# Reading the interface between a minibinder and RecX

The starting design is a helical minibinder of 92 residues that rests mainly through helices 1 and 4 on its target, the regulatory protein RecX from Bacteroidota. All structures and binding outcomes here are computational estimates, and none has been measured.

Target sequence: MQGRKTYTVEEAQLALESYCSYQDRSHKEVEEKLRKMNMIPAACEVIIQHLIQENYLNETRFAQSFARGKFRIKNWGRQRITRELKLRGISSYNIKLALKEISETEYQETFNVLAEKRWDQLKRESSLQRRRQKFLNYMQYRGWENGLIFQKLDELSR

Starting binder: GLTKEEQKAEYIERLLFLLEDDVKDAKGYGNEDNAELAKELIKIIKEKNDPDLAIKVVKKALAEAEAAGNNPNMVRFAKLLLRVAKEYKEAS

A model of the two together, with the target as the first chain:
């Protein structure tokens, strides 16, 4: 007996409404889900248009949710948030809107807290040069701007 | 062949499988309330086979989310799950 069954358009539509309602999704995520359900391109197009029309799928809302979530939970800086949204096919316009969800005050405050925590975690490094390099690498990987990082390094390493 | 009732029941089972998969993948997005409701509905359908309870539980969750007014994602999801619970009852 085959372990896989086909879906009607109506069945797939409800499944994707559920998928998008559970959590905001990117267009790419919706396309991947439909492909895994073996939906042909014509059916995918109909379902996606429905999801957009009924606001189950919204690129701006996804980008904003992604940016705030990654900023607050993972402490990603704007550079990494931008790169990751681009990889997910989000337009430059919607990336700009998403980054606006993070105020400059909130951005600076989070950076300072994260930077001071990381610097303290590195207090046992054998040399200041090694400690500074590990701090720089850590903050750059998370997408924080070099201007912020070097200014903080000068402050912390006094 | 399958009767119409059997076809709808099989569809509901597949939908629940997809929902279980969604719940597993959603950690870290602050959707714990959605995950809890989904898990409860799945248990009611799979273990208790109780369509009226499924509708009652989801209706209660929807009403609570609407009253709180601070979780529009939960309201949207609960409305969708209410549709699922009603489909499940029709299949029963």
């Amino acid at each position: 007996m085959q372990g896989r069954k086909t879906y009607t358009v109506e069945e797939a539509q409800l499944a994707l409404e559920s998928y998008c309602s559970y959590q905001d999704r990117s267009h790419k995520e919706v396309e991947e889900k439909l492909r895994k359900m073996n939906m042909i391109p014509a059916a995918c197009e109909v379902i996606i248009q429905h999801l957009i029309q009924e606001n189950y799928l919204n690129e701006t809302r996804f980008a904003q949710s992604f940016a705030r979530g990654k900023f607050r939970i993972k402490n990603w800086g704007r550079q990494r948030i931008t790169r990751e949204l681009k990889l997910r096919g989000i337009s430059s316009y919607n990336i700009k809107l998403a980054l606006k969800e993070i105020s400059e005050t909130e951005y600076q405050e989070t950076f300072n807290v994260l930077a001071e925590k990381r610097w303290d975690q590195l207090k046992r490094e054998s040399s200041l040069q090694r400690r500074r390099q590990k701090f720089l690498n850590y903050m750059q990987y998370r997408g924080w701007e070099n201007g912020l990082i070097f200014q903080k390094l000068d402050e912390l390493s006094r | 062949g399958l009767t119409k009732e059997e076809q709808k029941a099989e569809y509901i089972e597949r939908l629940l499988f997809l929902l279980e998969d969604d719940v597993k993948d959603a950690k870290g997005y602050g959707n714990e309330d959605n995950a809890e409701l989904a898990k409860e509905l799945i248990k009611i359908i799979k273990e208790k086979n109780d369509p009226d309870l499924a509708i009652k539980v989801v209706k209660k969750a929807l009403a609570e989310a609407e009253a709180a007014g601070n979780n529009p994602n939960m309201v949207r999801f609960a409305k969708l799950l209410l549709r699922v619970a009603k489909e499940y009852k029709e299949a029963s």

On binder helix 1, Y11, L15 and L18 cover a patch formed by target Y7, E11, L14 and A15, while R14 pairs with target E11. Binder D22, N31, N34, A35 and F77 surround target Y22. On binder helix 4, L80 lies against target E17 and S18, and R83 pairs with target E17. Below, residues belong to the binder unless assigned to the target.

## L19F, Y29Q and F77W

Q: Could these mutations cost the starting design some of its grip?

A: Yes, the predicted grip loosens. Originally L19 grazes target S18, Y29 meets target Q23, and F77 rests on target S21 and Y22. Larger rings at 19 and 77 may crowd this surface, but the mutant cannot be placed reliably. The start remains the current lead.

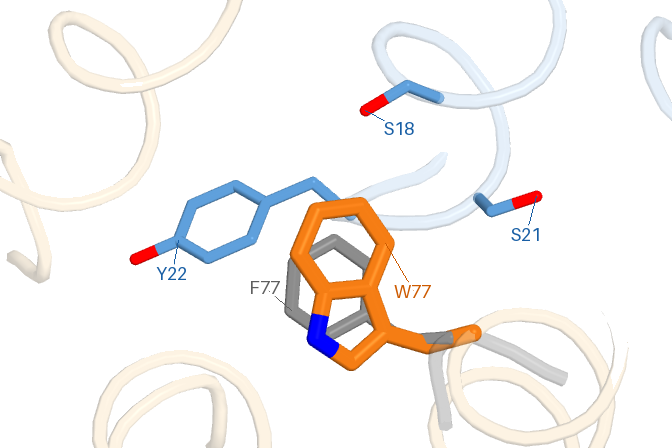
F77W is shown with the old side chain in gray, the new one in orange, and target S18, S21 and Y22 in blue. Only one of the repeated predictions is pictured each time, with dashes for its possible hydrogen bonds; the discussion ignores those that don't recur across predictions.

## E10D, R14N and D22F

Q: In which direction do these mutations push binding?

A: Sharply downward, by prediction. E10, R14 and D22 form salt bridges with target K5, E11 and K33, respectively. No dependable pose emerges for the mutant, though removing the charges at 14 and 22 plausibly contributes.

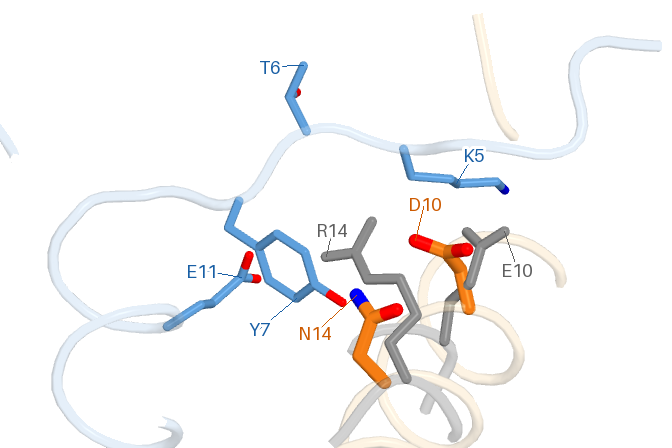
R14N and E10D are overlaid on the earlier pose beside target K5, T6, Y7 and E11.

## L15Y and V23L

Q: Does this pair make the design a weaker binder?

A: No, a far stronger one in the model. Y15 keeps leucine's contact with target L14 and trades target A15 for packing and a hydrogen bond with target S18. The longer L23 settles against target Y22, which valine only brushes. Either mutation could account for the gain, and both enter the current lead.

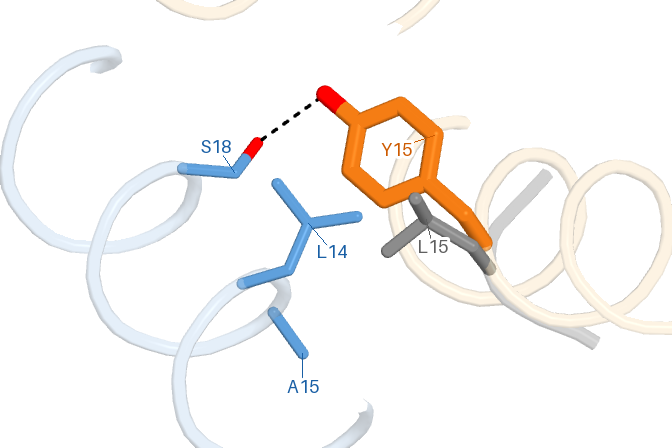
L15Y appears with target L14, A15 and S18.

## E10L, N31R and P72G

Q: Is their effect on affinity enhancing, neutral or detrimental?

A: Strongly detrimental, as computed. N31 touches target Y22 and hydrogen-bonds to target Q23, whereas E10 and P72 have no stable partner in the current lead. Glycine might loosen helix 4, but without a trustworthy pose the cause stays open.

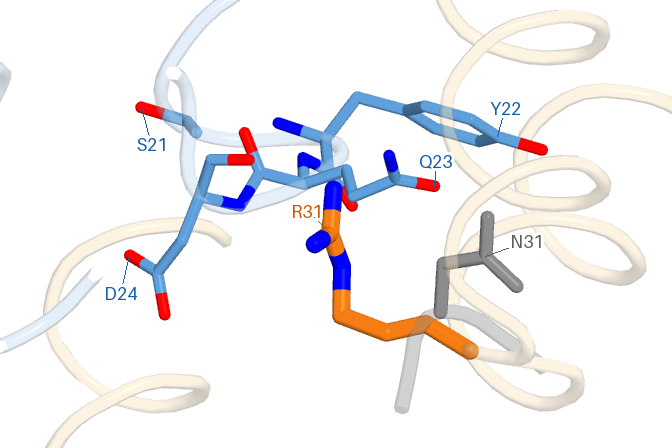
N31R is overlaid on the earlier pose near target S21, Y22, Q23 and D24.

## Y15L, N34M and L80K

Q: Could these mutations loosen the binder's grip?

A: No, the modelled grip stays about as before. L15 loses the hydrogen bond to target S18, and M34 gives up bonds to the target backbone while still touching target Y22. In a shifted pose, K80 bonds to target S18 and the backbone of target L14, perhaps compensating. The current lead is unchanged.

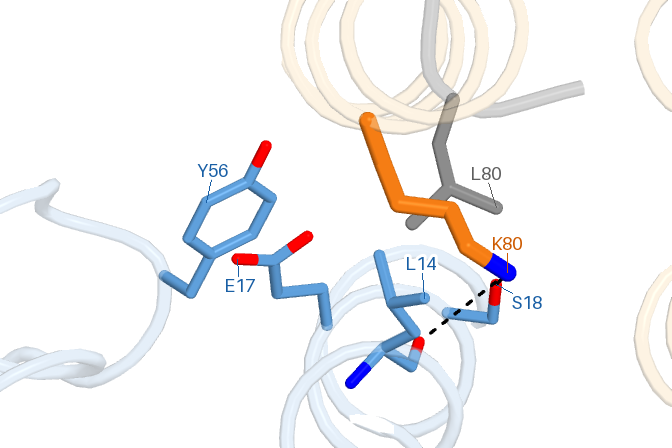
L80K appears with target L14, E17, S18 and Y56.

## Y15L, N31R and L80M

Q: Which way does this set push binding?

A: Far downward in the prediction. L15 again loses the bond to target S18, and M80 offers no replacement while leaving target E17. R31 exchanges asparagine's bond to target Q23 for backbone bonds and a salt bridge with target D24, but approaches the like charge of target R61. In this pose, the losses seem to outweigh the gains.

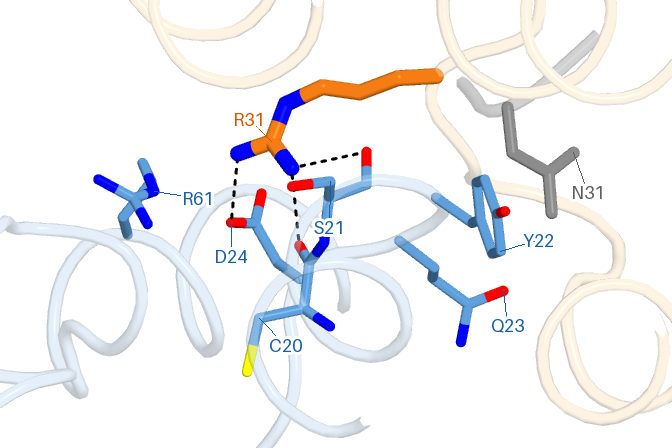
N31R appears with target C20 through D24 and target R61.

## Y15V, L18W and R76S

Q: Do these mutations make a weaker binder?

A: Yes, a much weaker one is predicted, with no reliable pose. Valine cannot reproduce the Y15 bond to target S18, tryptophan may be too bulky where L18 meets target Y7, and serine probably falls short of target Y56, which R76 touches.

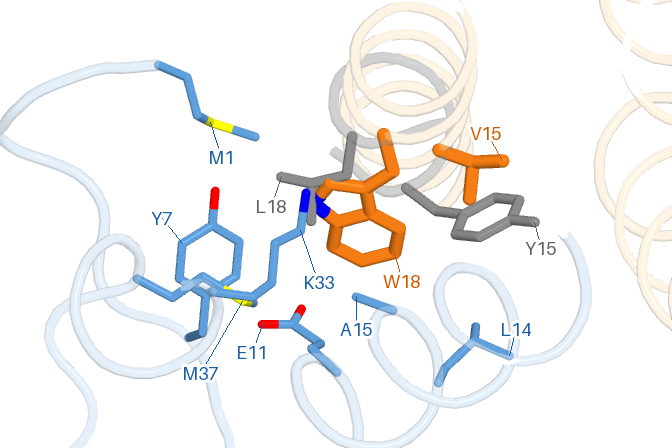
L18W and Y15V appear with target residues including Y7, E11, L14 and A15.

## L18F, Y29F and F77I

Q: Classify their effect on affinity: enhancing, neutral or detrimental?

A: Heavily detrimental in the model. In the current lead, L18 meets target Y7, Y29 meets target Q23 and F66, and F77 covers target S21 and Y22. The mutant's placement is uncertain, but all the replacements are hydrophobic, suggesting that hydrophobicity alone is not enough.

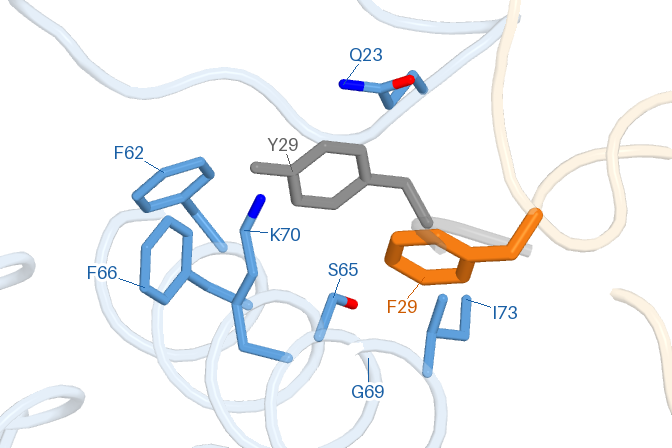
Y29F appears with target residues including Q23, F62, F66 and I73.

## N34M, L80K and E87L

Q: Could this combination cost the binder some grip?

A: No, the predicted grip tightens. M34 keeps contact with target Y22 without asparagine's hydrogen bonds, and K80 adds bonds to target S18 and the backbone of target L14. L87 reaches target E10, which glutamate may have repelled. The pose shifts, bringing L18 onto target E11 and L14 as Y11 leaves them.

All three mutations join the current lead. The earlier mutant with M34 and K80 lacked both Y15 and L87, so L87 cannot take sole credit.

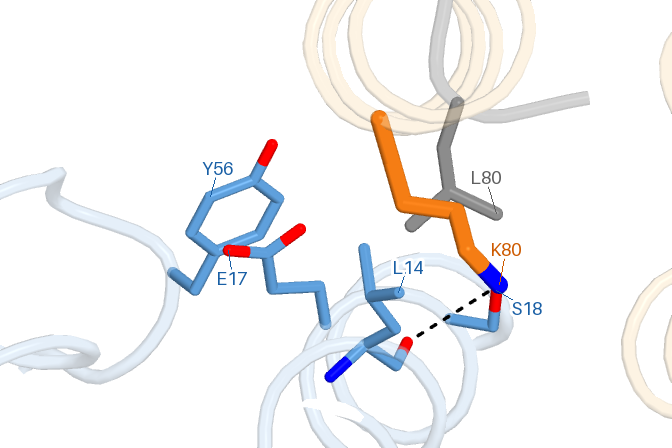
L80K is drawn among target L14, E17, S18 and Y56.

## R14K, F77L and L87F

Q: In which direction do these mutations move binding?

A: Steeply downward, as computed, and no convincing pose remains. R14 pairs with target E11, F77 spans target S18, S21 and Y22, and L87 touches target E10. Since lysine preserves the charge, the lost ring at 77 or the added bulk at 87 seems the likelier cause.

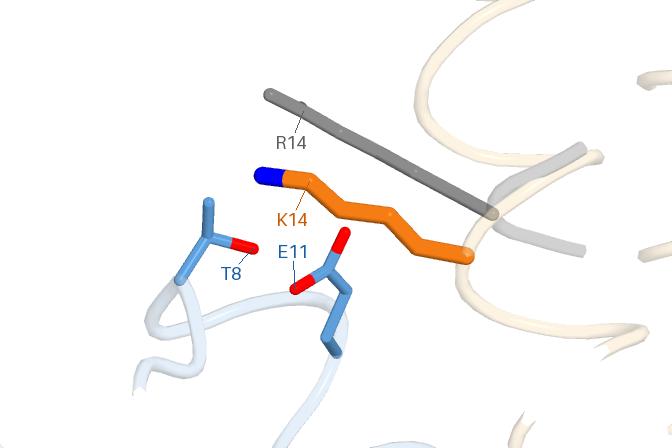
R14K is overlaid on the earlier pose beside target T8 and E11.

## Y15L, N31R and K80T

Q: Does this set make the design a weaker binder?

A: No, it is predicted to be stronger. T80 trades lysine's hydrogen bonds for new ones with target E17 and Y56, which may suit its short, hydroxyl-bearing side chain. Y15 only skims target E10 in the shifted pose, so little seems lost when L15 finds no partner. Position 31 is marginal before and after. All three mutations pass into the current lead.

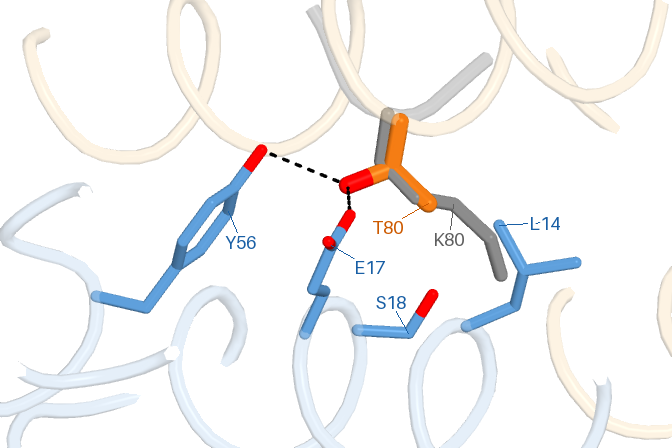
K80T appears with target L14, E17, S18 and Y56.

## R14K, F17K and T80L

Q: Are these mutations enhancing, neutral or detrimental to affinity?

A: Detrimental, by prediction. K14 keeps the salt bridge with target E11, and neither residue at 17 holds a contact. L80 rests on target L14, E17 and S18 but lacks threonine's hydroxyl, making the lost hydrogen bonds a likely cause.

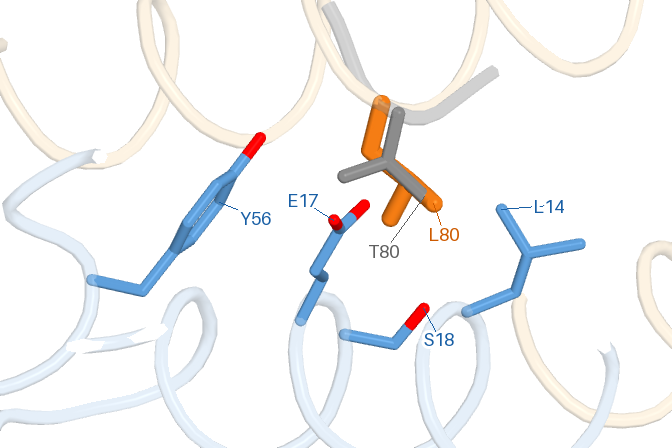
T80L appears with target L14, E17, S18 and Y56.

## Y11K, F17S and T80Q

Q: Could these mutations weaken the grip?

A: No, the expected grip is about the same. K11 replaces a hydrogen bond to target E10 with a salt bridge, and S17 gains a bond to target K5. Q80 swaps threonine's bonding partners for target S18 and the backbone of target L14. These exchanges apparently balance, and the current lead stays.

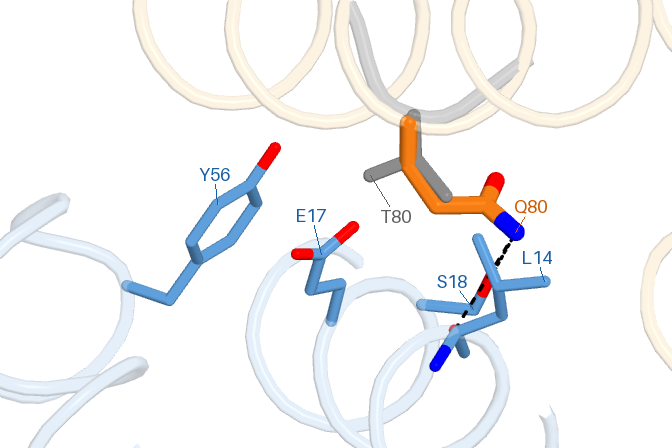
T80Q appears with target L14, E17, S18 and Y56.

## D22I, R76M and T80K

Q: Which way do these mutations push binding?

A: Far downward in the model, leaving no credible pose. Isoleucine cannot make the side-chain bonds of D22 to target S18 and Y22, and methionine alters the residue lying on target Y56. Lysine at 80 served in an earlier lead, so suspicion falls mainly on D22I and R76M.

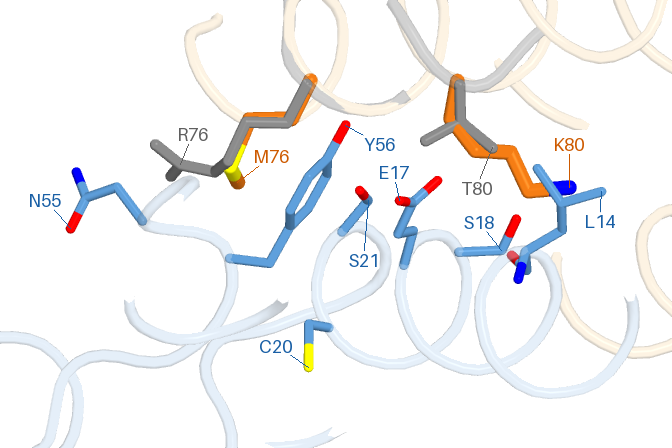
T80K and R76M appear with target residues including E17, S18, S21 and Y56.

## G28K, P51A and T80L

Q: Is this mutant a weaker binder?

A: Yes, weaker by prediction. Positions 28 and 51 make no lasting target contact before or after. L80 again substitutes packing for threonine's side-chain hydrogen bonds, and F77 slips off target S18. This supports a polar preference at 80, though T80L is never tested alone.

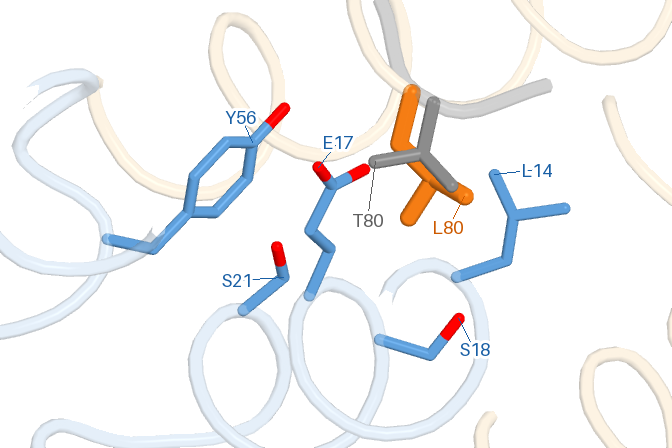
T80L appears with target L14, E17, S18, S21 and Y56.

## D25N and N73Q

Q: Classify this pair's effect on affinity: enhancing, neutral or detrimental?

A: Neutral, as computed. N25 lies against target Y22 as aspartate does, and Q73 retains the bond to the backbone of target S21, though with less packing. Neither mutation is carried forward.

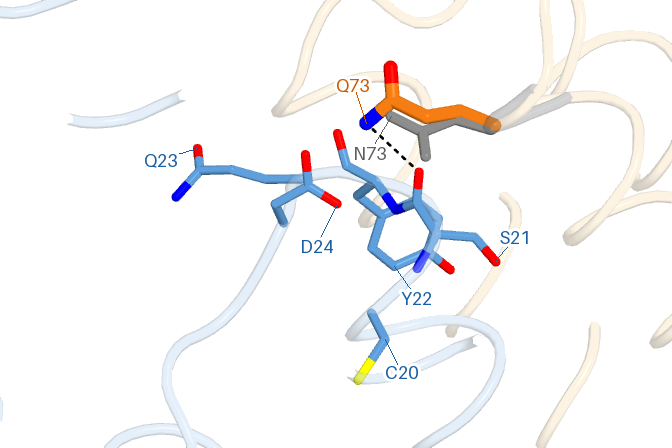
N73Q appears with target C20 through D24.

## The best design and what RecX favors

The best design comes from the Y15L, N31R and K80T mutant and is predicted to bind far better than the start, with a confidently modelled interface. Its net mutations are V23L, N31R, N34M, L80T and E87L.

Final binder: GLTKEEQKAEYIERLLFLLEDDLKDAKGYGREDMAELAKELIKIIKEKNDPDLAIKVVKKALAEAEAAGNNPNMVRFAKTLLRVAKLYKEAS

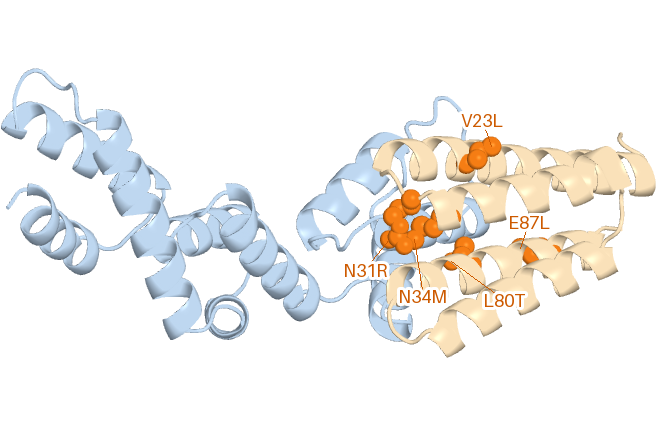
The final complex shows the target in pale blue and the binder in pale orange, with side chains that differ from the start as orange spheres.

The predictions favor enclosing target Y22 with aromatic Y29 and F77, hydrophobic M34, and D22, which hydrogen-bonds to target S18 and Y22. They favor positive side chains at 14 and 83 facing target E11 and E17, and aliphatic ones at 18 and 84 against target L14. Leucine at 87 rests on target E10, and R76 lies on target Y56 despite the nearby charge of target R61. Position 80 appears to prefer a hydrogen-bonding side chain, such as threonine or glutamine, over leucine.

Positions 11, 17, 25 and 73 tolerate the polar replacements tried, while the roles of 15 and 31 seem to depend on the pose. The predictions argue against hydrophobic residues at 22, aromatic ones at 18, and replacing Y29, R76 or F77, although each warning rests on mutations made in combination.